Q: The target is a SnoaL-like domain-containing protein from Actinomycetota, and the binder is a 63-residue minibinder. Nobody has measured binding here: the structures and the effects described alike come from a structure prediction model.
Target sequence: MTTQLSPAVDHFLAAVEAAEIDGCNVWSPDAVVDATVPNWRFHISGQDAIRAEYAKWFADPGTFEQLRRLPTEDGEVVEYTLAWTEDGVSHAAHHIHLLTVERGLIVADTVVCGGRWPASLLAEMARSA
Starting binder sequence: SRKERVQKALDEILANSDKKSYIFSLKGLDAEEIFELFREVVNNEKVQPAMIKGGKLLVRFIQ

Here is the predicted structure of the unmutated complex.
Amino acid sequence: MTTQLSPAVDHFLAAVEAAEIDGCNVWSPDAVVDATVPNWRFHISGQDAIRAEYAKWFADPGTFEQLRRLPTEDGEVVEYTLAWTEDGVSHAAHHIHLLTVERGLIVADTVVCGGRWPASLLAEMARSA
Amino acid sequence: SRKERVQKALDEILANSDKKSYIFSLKGLDAEEIFELFREVVNNEKVQPAMIKGGKLLVRFIQ
């Protein structure tokens, strides 16, 4: 297997941006997610459970900012900030995924989600920078 | 070592946990170190939320 970008990851990212995770079939049936979120870490086993969880994470259409993809021997490292609007309020979250891809499907995803940043907090931090 | 660099960064960030927020420069860390640091920071009970922007790790502390 050569180190190159994966169509499964293309489809995952498109589904995230469009909030179409419910119809997304990029995981193997026995795929595993190891998720770290603020104050919590947990595992998800199985494509159906992963889809259900990520449908909650990515419920609103968004825009990628600072999207970076780095191919690895086993898959990809994917880093991005996702920006979206909820009830008229802008939000963002920063994610890094370590993805393992086998036979065209995501089989493992170690993800860190930094939590949600409303626009006012981001503006405050930018003034400090 | 890689682990030592990540631990040093984490220690510096958490030494400021009595503040409202902290901005840590990621300069000098490679992608693996950045991932590990981000995960350790996010998993910490005093942090909510965290963000990477412009080569900096932005951290808010609760209480």
The first mutant carries Ala31 to Tyr, in the binder's second helix. In the starting design, which is the first template, Ala31 has no steady contact with the target. What does the change do?

A: It is predicted to improve binding, so this mutant becomes the template. Tyr31 now rests against the target's Leu70 and Val77, two hydrophobic residues that Ala31 leaves uncovered. The likely reason is size: alanine is too short to fill this space, while tyrosine brings a broad aromatic ring. Elsewhere the binder's Met51 picks up the target's Leu122, and Ile23 loses Met125.

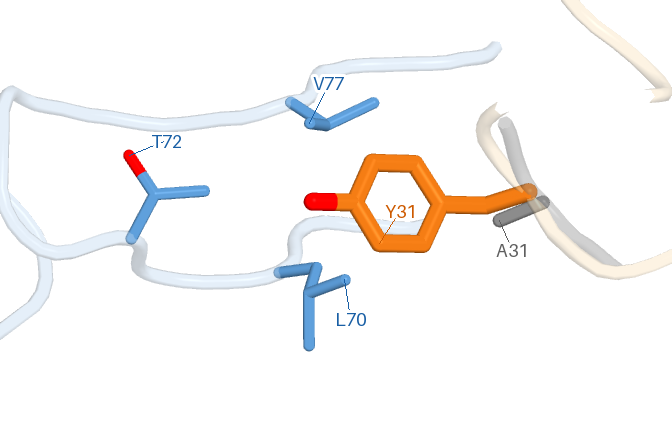
Close-up of the binder's Ala31 to Tyr, with the old side chain in gray, the new one in orange and the target's Leu70, Thr72 and Val77 in blue. The close-ups each come from a single predicted structure, whose polar contacts are dashed; the text goes by what most predictions agree on, which may be fewer bonds.

Q: Next is Ile23 to Gly, in the binder's first strand. In the template, Ile23 lies against the target's Ala129, near the end of the target chain. What happens when the side chain is removed?

A: The modelled interface is about as good as before, and the template stays as it was. Gly23 has no steady contact with the target, as expected of a residue without a side chain. The only gain is a contact between the binder's Val42 and the target's Cys113. Ile23 probably contributes little here, since a single contact with a small alanine can be given up at no visible cost.

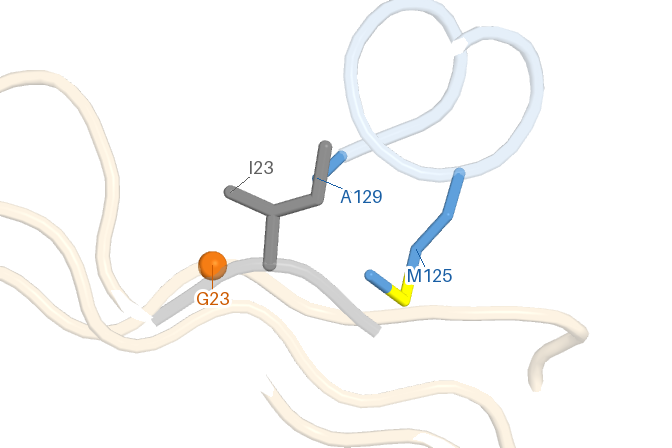
Close-up of the binder's Ile23 to Gly beside the target's Met125 and Ala129.

Q: The third mutant has Pro49 to Ser, in the binder's second strand. Pro49 sits against the target's Gly115, Arg116 and Trp117. Does a small polar residue serve as well there?

A: Predicted affinity rises, and Ser49 is carried forward in the new template. Serine keeps its contacts with the target's Gly115 and Trp117, gives up Arg116, and adds a hydrogen bond to Trp117. That bond is the likeliest reason for the gain, because proline's side chain has no polar group to offer one. The surroundings shift too: the binder's Lys53 gains the target's Leu122 and Ala126, and Ile23 regains Met125, while Glu45 loses its backbone hydrogen bond to the target's Asn39.

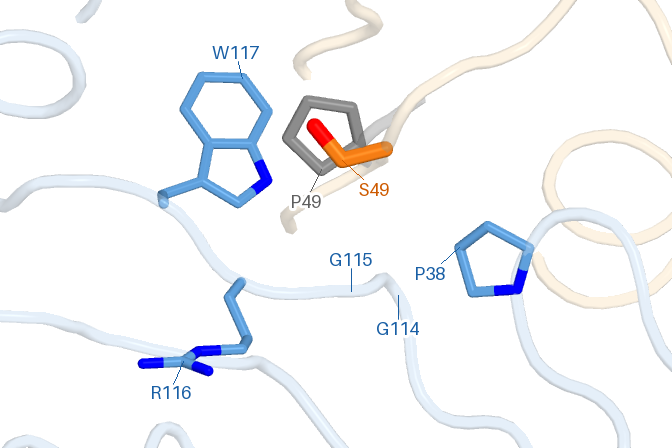
Close-up of the binder's Pro49 to Ser with the target's Pro38, Gly114, Gly115, Arg116 and Trp117.

Q: One residue along the same strand, the change is Ala50 to Leu. Ala50 holds the target through its backbone, with hydrogen bonds to Gly114 and Trp117. Is there room for a larger side chain?

A: This mutant is expected to be a weaker binder, and the template is kept. Leu50 still makes both backbone hydrogen bonds, so the loss lies elsewhere. The binder's Val42 no longer reaches the target's Thr36 and Val37, and Ile52 loses its backbone hydrogen bond to His94. Leucine's extra bulk probably disturbs the fit of its neighbors.

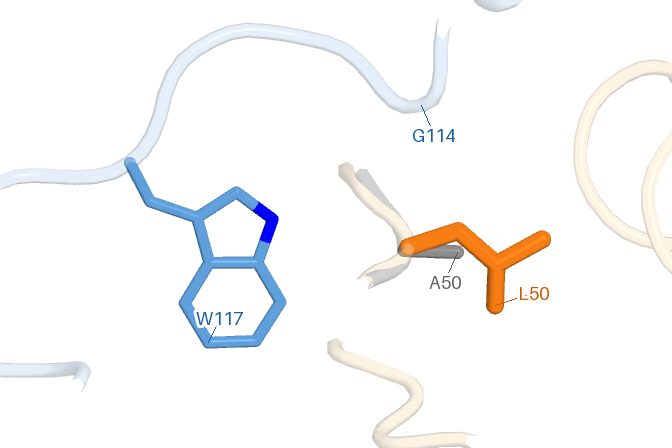
Close-up of the binder's Ala50 to Leu near the target's Gly114 and Trp117.

Q: Now Phe35 to Leu, in the second helix. Phe35 touches three hydrophobic target residues: Ile96, Leu98 and Val112. Can a smaller hydrophobic side chain replace it?

A: Not according to the model, which has the interface deteriorate; the template does not change. Leu35 keeps only Ile96 and lets go of Leu98 and Val112. The binder's Tyr31 does gain Leu70, but that does not make up for it. Leucine is hydrophobic as well, so the missing aromatic bulk is the probable cause.

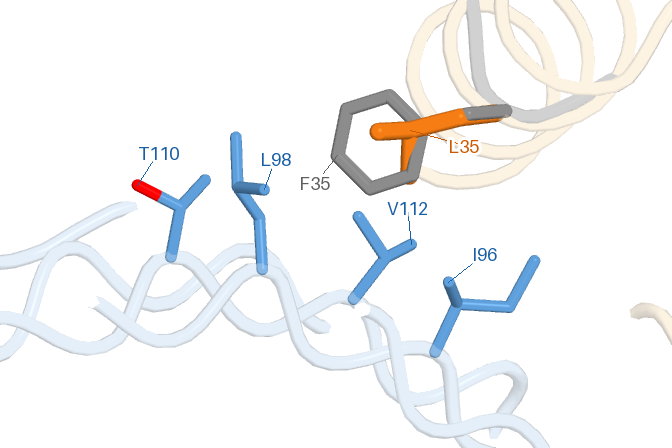
Close-up of the binder's Phe35 to Leu against the target's Ile96, Leu98, Thr110 and Val112.

Q: The same position is changed again, this time Phe35 to Gln. Phenylalanine still covers Ile96, Leu98 and Val112 in the template. How does a polar side chain fare?

A: It is predicted to weaken binding, and Phe35 stays. The contacts read just as they do for leucine: Gln35 holds on to the target's Ile96 alone, and Tyr31 gains Leu70. Glutamine lacks the aromatic bulk too, and its polar end is a poor match for a hydrophobic patch.

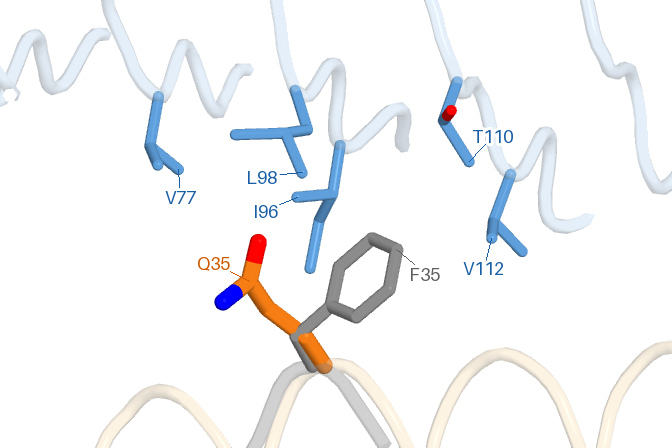
Close-up of the binder's Phe35 to Gln against the target's Val77, Ile96, Leu98, Thr110 and Val112.

Q: Back to the second strand, with Ser49 to Thr. Ser49 contacts the target's Gly115 and Trp117 and hydrogen-bonds to Trp117. What does one more methyl group do?

A: Predicted binding holds level, and the template remains. Thr49 repeats every contact of Ser49, including the hydrogen bond to the target's Trp117. Around it the changes run both ways: the binder's Arg60 gains a salt bridge with the target's Glu124, while Met51 loses Thr81 and Lys53 loses Leu122. Serine and threonine both carry a hydroxyl group, which probably explains why they are interchangeable here.

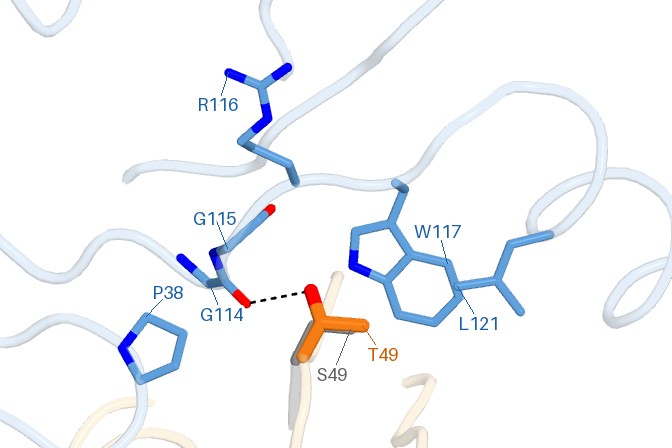
Close-up of the binder's Ser49 to Thr with the target's Pro38, Gly114, Gly115, Arg116, Trp117 and Leu121.

Q: The next mutant has Ser21 to Phe, in the first strand. Ser21 touches only the target's Met125. Does a large aromatic ring find more to hold?

A: It finds more, yet the predicted strength is essentially unchanged, and the template is retained. Phe21 reaches the target's Glu124, Met125 and Ser128, and the neighboring Lys20 forms a salt bridge with Glu124. Against that, the binder's Ile23 loses Met125, Met51 loses Thr81 and Lys53 loses Leu122. The gains and losses may simply offset each other.

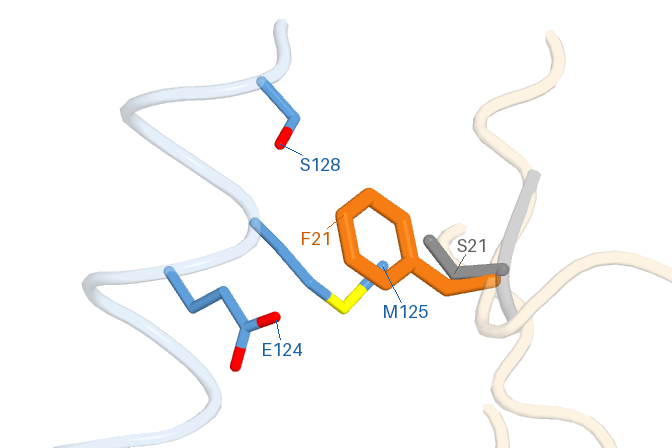
Close-up of the binder's Ser21 to Phe beside the target's Glu124, Met125 and Ser128.

Q: Then Ile52 to Phe, in the second strand. Ile52 lies on the target's His94 and also makes a backbone hydrogen bond to it. What does the larger ring do there?

A: The mutant is predicted to impair binding severely, and the template stands. The contacts do not account for so large a drop: Phe52 still covers the target's His94 and even adds Ile96. Its backbone hydrogen bond now goes to Gln66 instead of His94, and the binder's Lys53 loses Leu122. Perhaps the ring is too bulky for this spot, but that remains a guess.

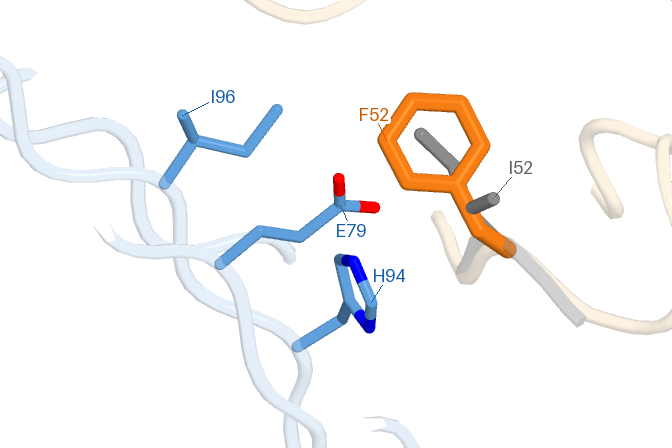
Close-up of the binder's Ile52 to Phe with the target's Glu79, His94 and Ile96.

Q: In the second helix, the change is Arg39 to Lys. Arg39 has a salt bridge with the target's Asp34, a hydrogen bond to Thr36 and contacts with Thr36 and Val112, though it also sits near a like charge, the target's Arg41. Is lysine an adequate stand-in?

A: By the model's account it is: the predicted effect is neutral, and Arg39 remains in the template. Lys39 keeps Thr36 and Val112 but loses both the salt bridge and the hydrogen bond, and it is still close to Arg41. The binder's Phe35 also loses Leu98. Those polar links probably add little to the prediction, since a residue of the same charge does as well without them.

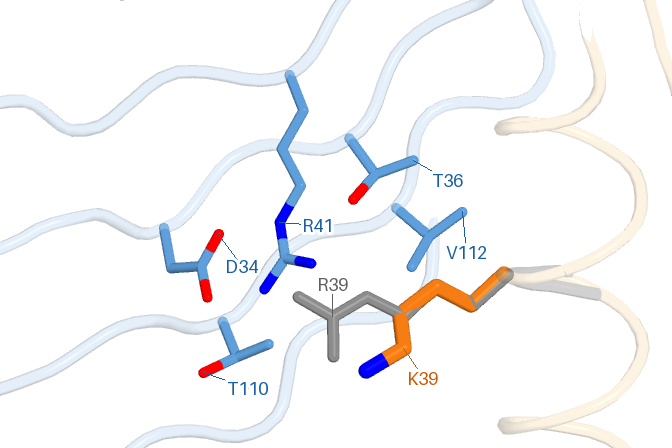
Close-up of the binder's Arg39 to Lys near the target's Asp34, Thr36, Arg41, Thr110 and Val112.

Q: Another arginine is tested with Arg60 to Leu, in the third strand. In the template, Arg60 lies along the target's Trp117 and Leu121. Does the charge matter?

A: Apparently not much, as the modelled interface neither gains nor loses clearly; the template is kept. Leu60 contacts the same two target residues, Trp117 and Leu121, although the binder's Leu58 lets go of Trp117. Both partners offer hydrophobic surface, which a leucine can cover about as well as the long arginine chain.

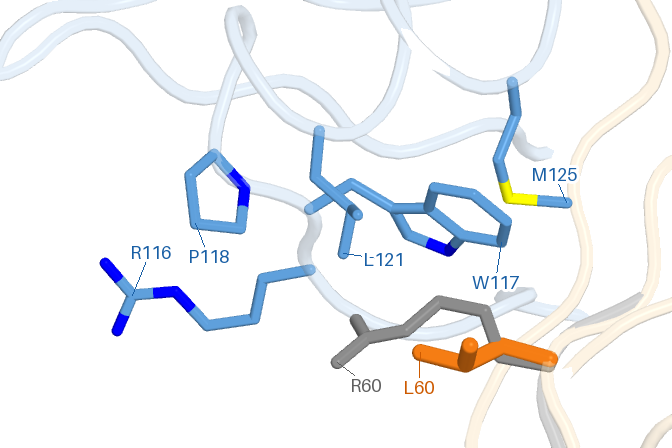
Close-up of the binder's Arg60 to Leu with the target's Arg116, Trp117, Pro118, Leu121 and Met125.

Q: Position 23 comes up again, with Ile23 to Tyr. In the current template Ile23 touches the target's Met125 and Ala129. What does an aromatic residue bring?

A: No clear change in predicted affinity, so Ile23 stays. Tyr23 keeps Met125 but not Ala129. The binder's Tyr31 gains Leu70, while Ser21 loses Met125 and Lys53 loses both Leu122 and Ala126. Since glycine is also tolerated here, the position probably carries little of the interface.

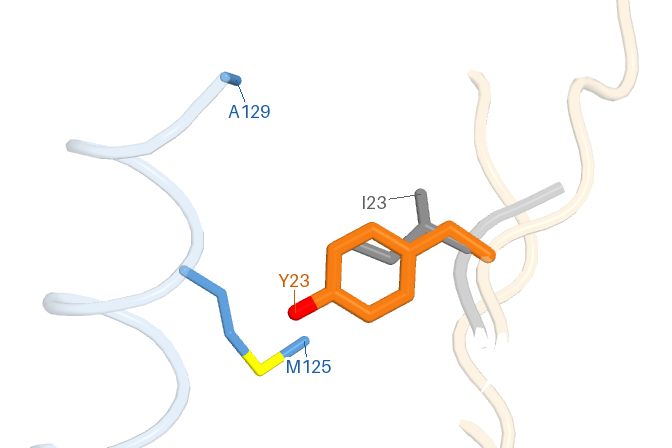
Close-up of the binder's Ile23 to Tyr beside the target's Met125 and Ala129.

Q: Position 49 returns as well, now with Ser49 to Ile. Serine has its hydrogen bond to the target's Trp117 and its contacts with Gly115 and Trp117. Can a purely hydrophobic side chain do the job?

A: It is expected to be a weaker binder, and Ser49 is retained. Ile49 still touches Gly115 and Trp117, but the hydrogen bond is gone. The binder's Met51 also loses Thr81 and Ala93, while Tyr31 gains Arg68 and Leu70. The missing hydroxyl is the likely reason, because threonine, similar in shape but with that group, holds level.

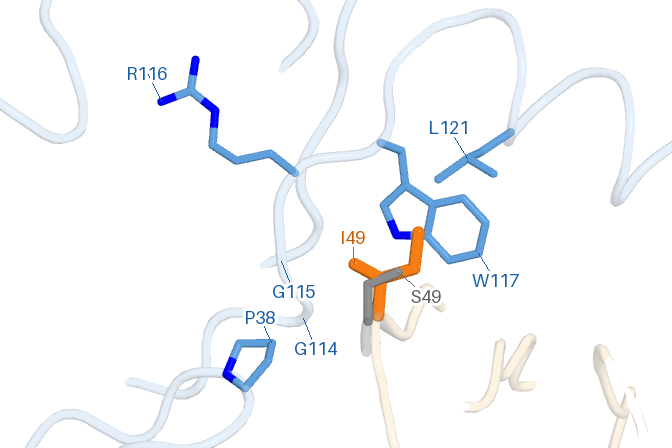
Close-up of the binder's Ser49 to Ile with the target's Pro38, Gly114, Gly115, Arg116, Trp117 and Leu121.

Q: The next change is Ile62 to Leu, in the loop near the end of the binder. Ile62 only grazes the target's Asn39. Does its shape matter?

A: Predicted binding stays about where it is, and so does the template. Leu62 grazes Asn39 just as isoleucine does, and the one difference is a contact between the binder's Tyr31 and Leu70. Two hydrophobic residues of equal size at the margin of the interface would be expected to behave alike.

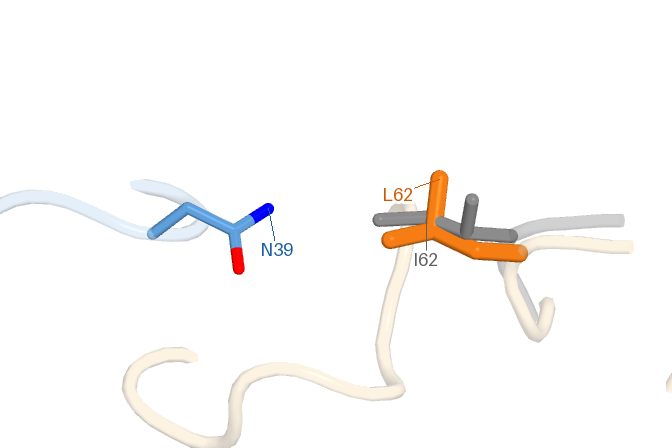
Close-up of the binder's Ile62 to Leu near the target's Asn39.

Q: In the second helix again, Val42 to Ser. Val42 rests on the target's Thr36, Val37, Pro38 and Val112. What is the price of a smaller, polar side chain?

A: None that the model shows: the mutant is rated on a par with the template, which does not change. Ser42 has only glancing contacts with the target, among them Val37, Pro38 and Val112, and the binder's Lys53 loses Leu122. One gain may compensate: the side chain of the binder's Asn43 hydrogen-bonds to the backbone of the target's Trp40.

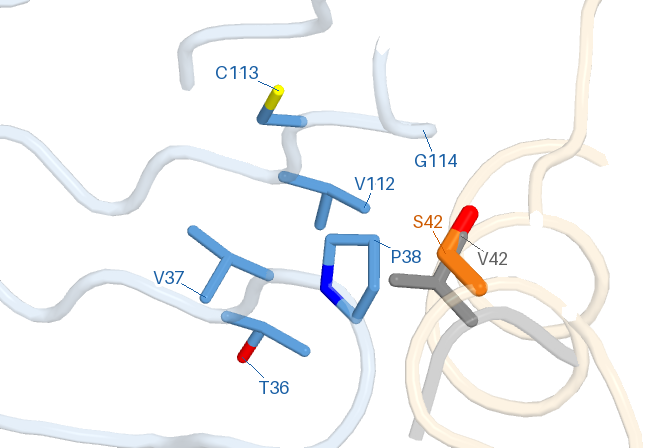
Close-up of the binder's Val42 to Ser with the target's Thr36, Val37, Pro38, Val112, Cys113 and Gly114.

Q: And Asn43 to Leu, the neighboring residue, at the end of the same helix? In the template Asn43 just brushes the target's Thr36.

A: This change is predicted to strengthen binding, and Leu43 enters the template. It settles against the target's Thr36 and Trp40, where asparagine has only a passing touch. A hydrophobic side chain beside a tryptophan is a plausible source of the gain. The binder's Phe35 also gains Thr110, and Asn44 gains a backbone hydrogen bond to the target's Asn39.

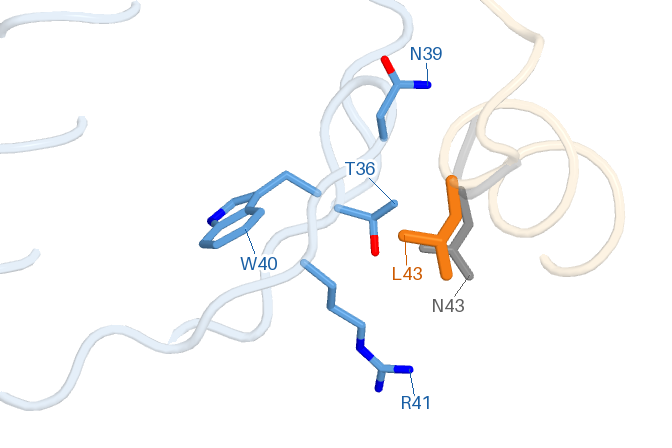
Close-up of the binder's Asn43 to Leu with the target's Thr36, Asn39, Trp40 and Arg41.

Q: Which design is the best overall?

A: It is this last template, which carries Ala31 to Tyr, Pro49 to Ser and Asn43 to Leu. It is expected to be a much stronger binder than the starting design, though still only by prediction.
Final binder sequence: SRKERVQKALDEILANSDKKSYIFSLKGLDYEEIFELFREVVLNEKVQSAMIKGGKLLVRFIQ

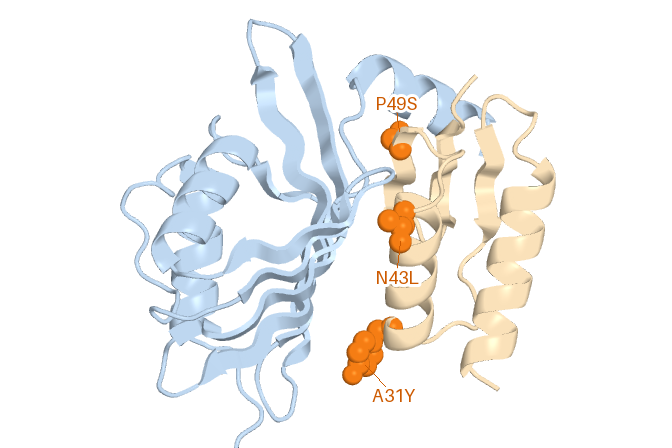
The whole final complex, with the target in pale blue, the binder in pale orange and the side chains that differ from the start as orange spheres.

Q: So what does this target want from a binder?

A: The predictions favor hydrophobic side chains on the second helix. Position 35 calls for phenylalanine over the target's Ile96, Leu98 and Val112, as both leucine and glutamine fall short. Position 31 gains from tyrosine against Leu70 and Val77, and position 43 from leucine against Thr36 and Trp40, though no other replacement is tried at either.

On the second strand, position 49 favors a small hydroxyl residue that can hydrogen-bond to the target's Trp117. Serine and threonine are level, while proline and isoleucine are weaker. Position 50 is best left as alanine, since leucine costs affinity in the model even with the backbone hydrogen bonds intact. Position 52 should keep isoleucine and avoid phenylalanine, for reasons the contacts leave open.

Other positions look tolerant of the changes tried: 21, 23, 42, 60 and 62. Position 39 accepts arginine or lysine, but an uncharged residue is untested there. More contacts do not guarantee a better prediction, as Phe21 and Phe52 both show. The advice is to fill uncovered hydrophobic surface, keep the hydrogen bond at Trp117, and avoid extra bulk at positions 50 and 52.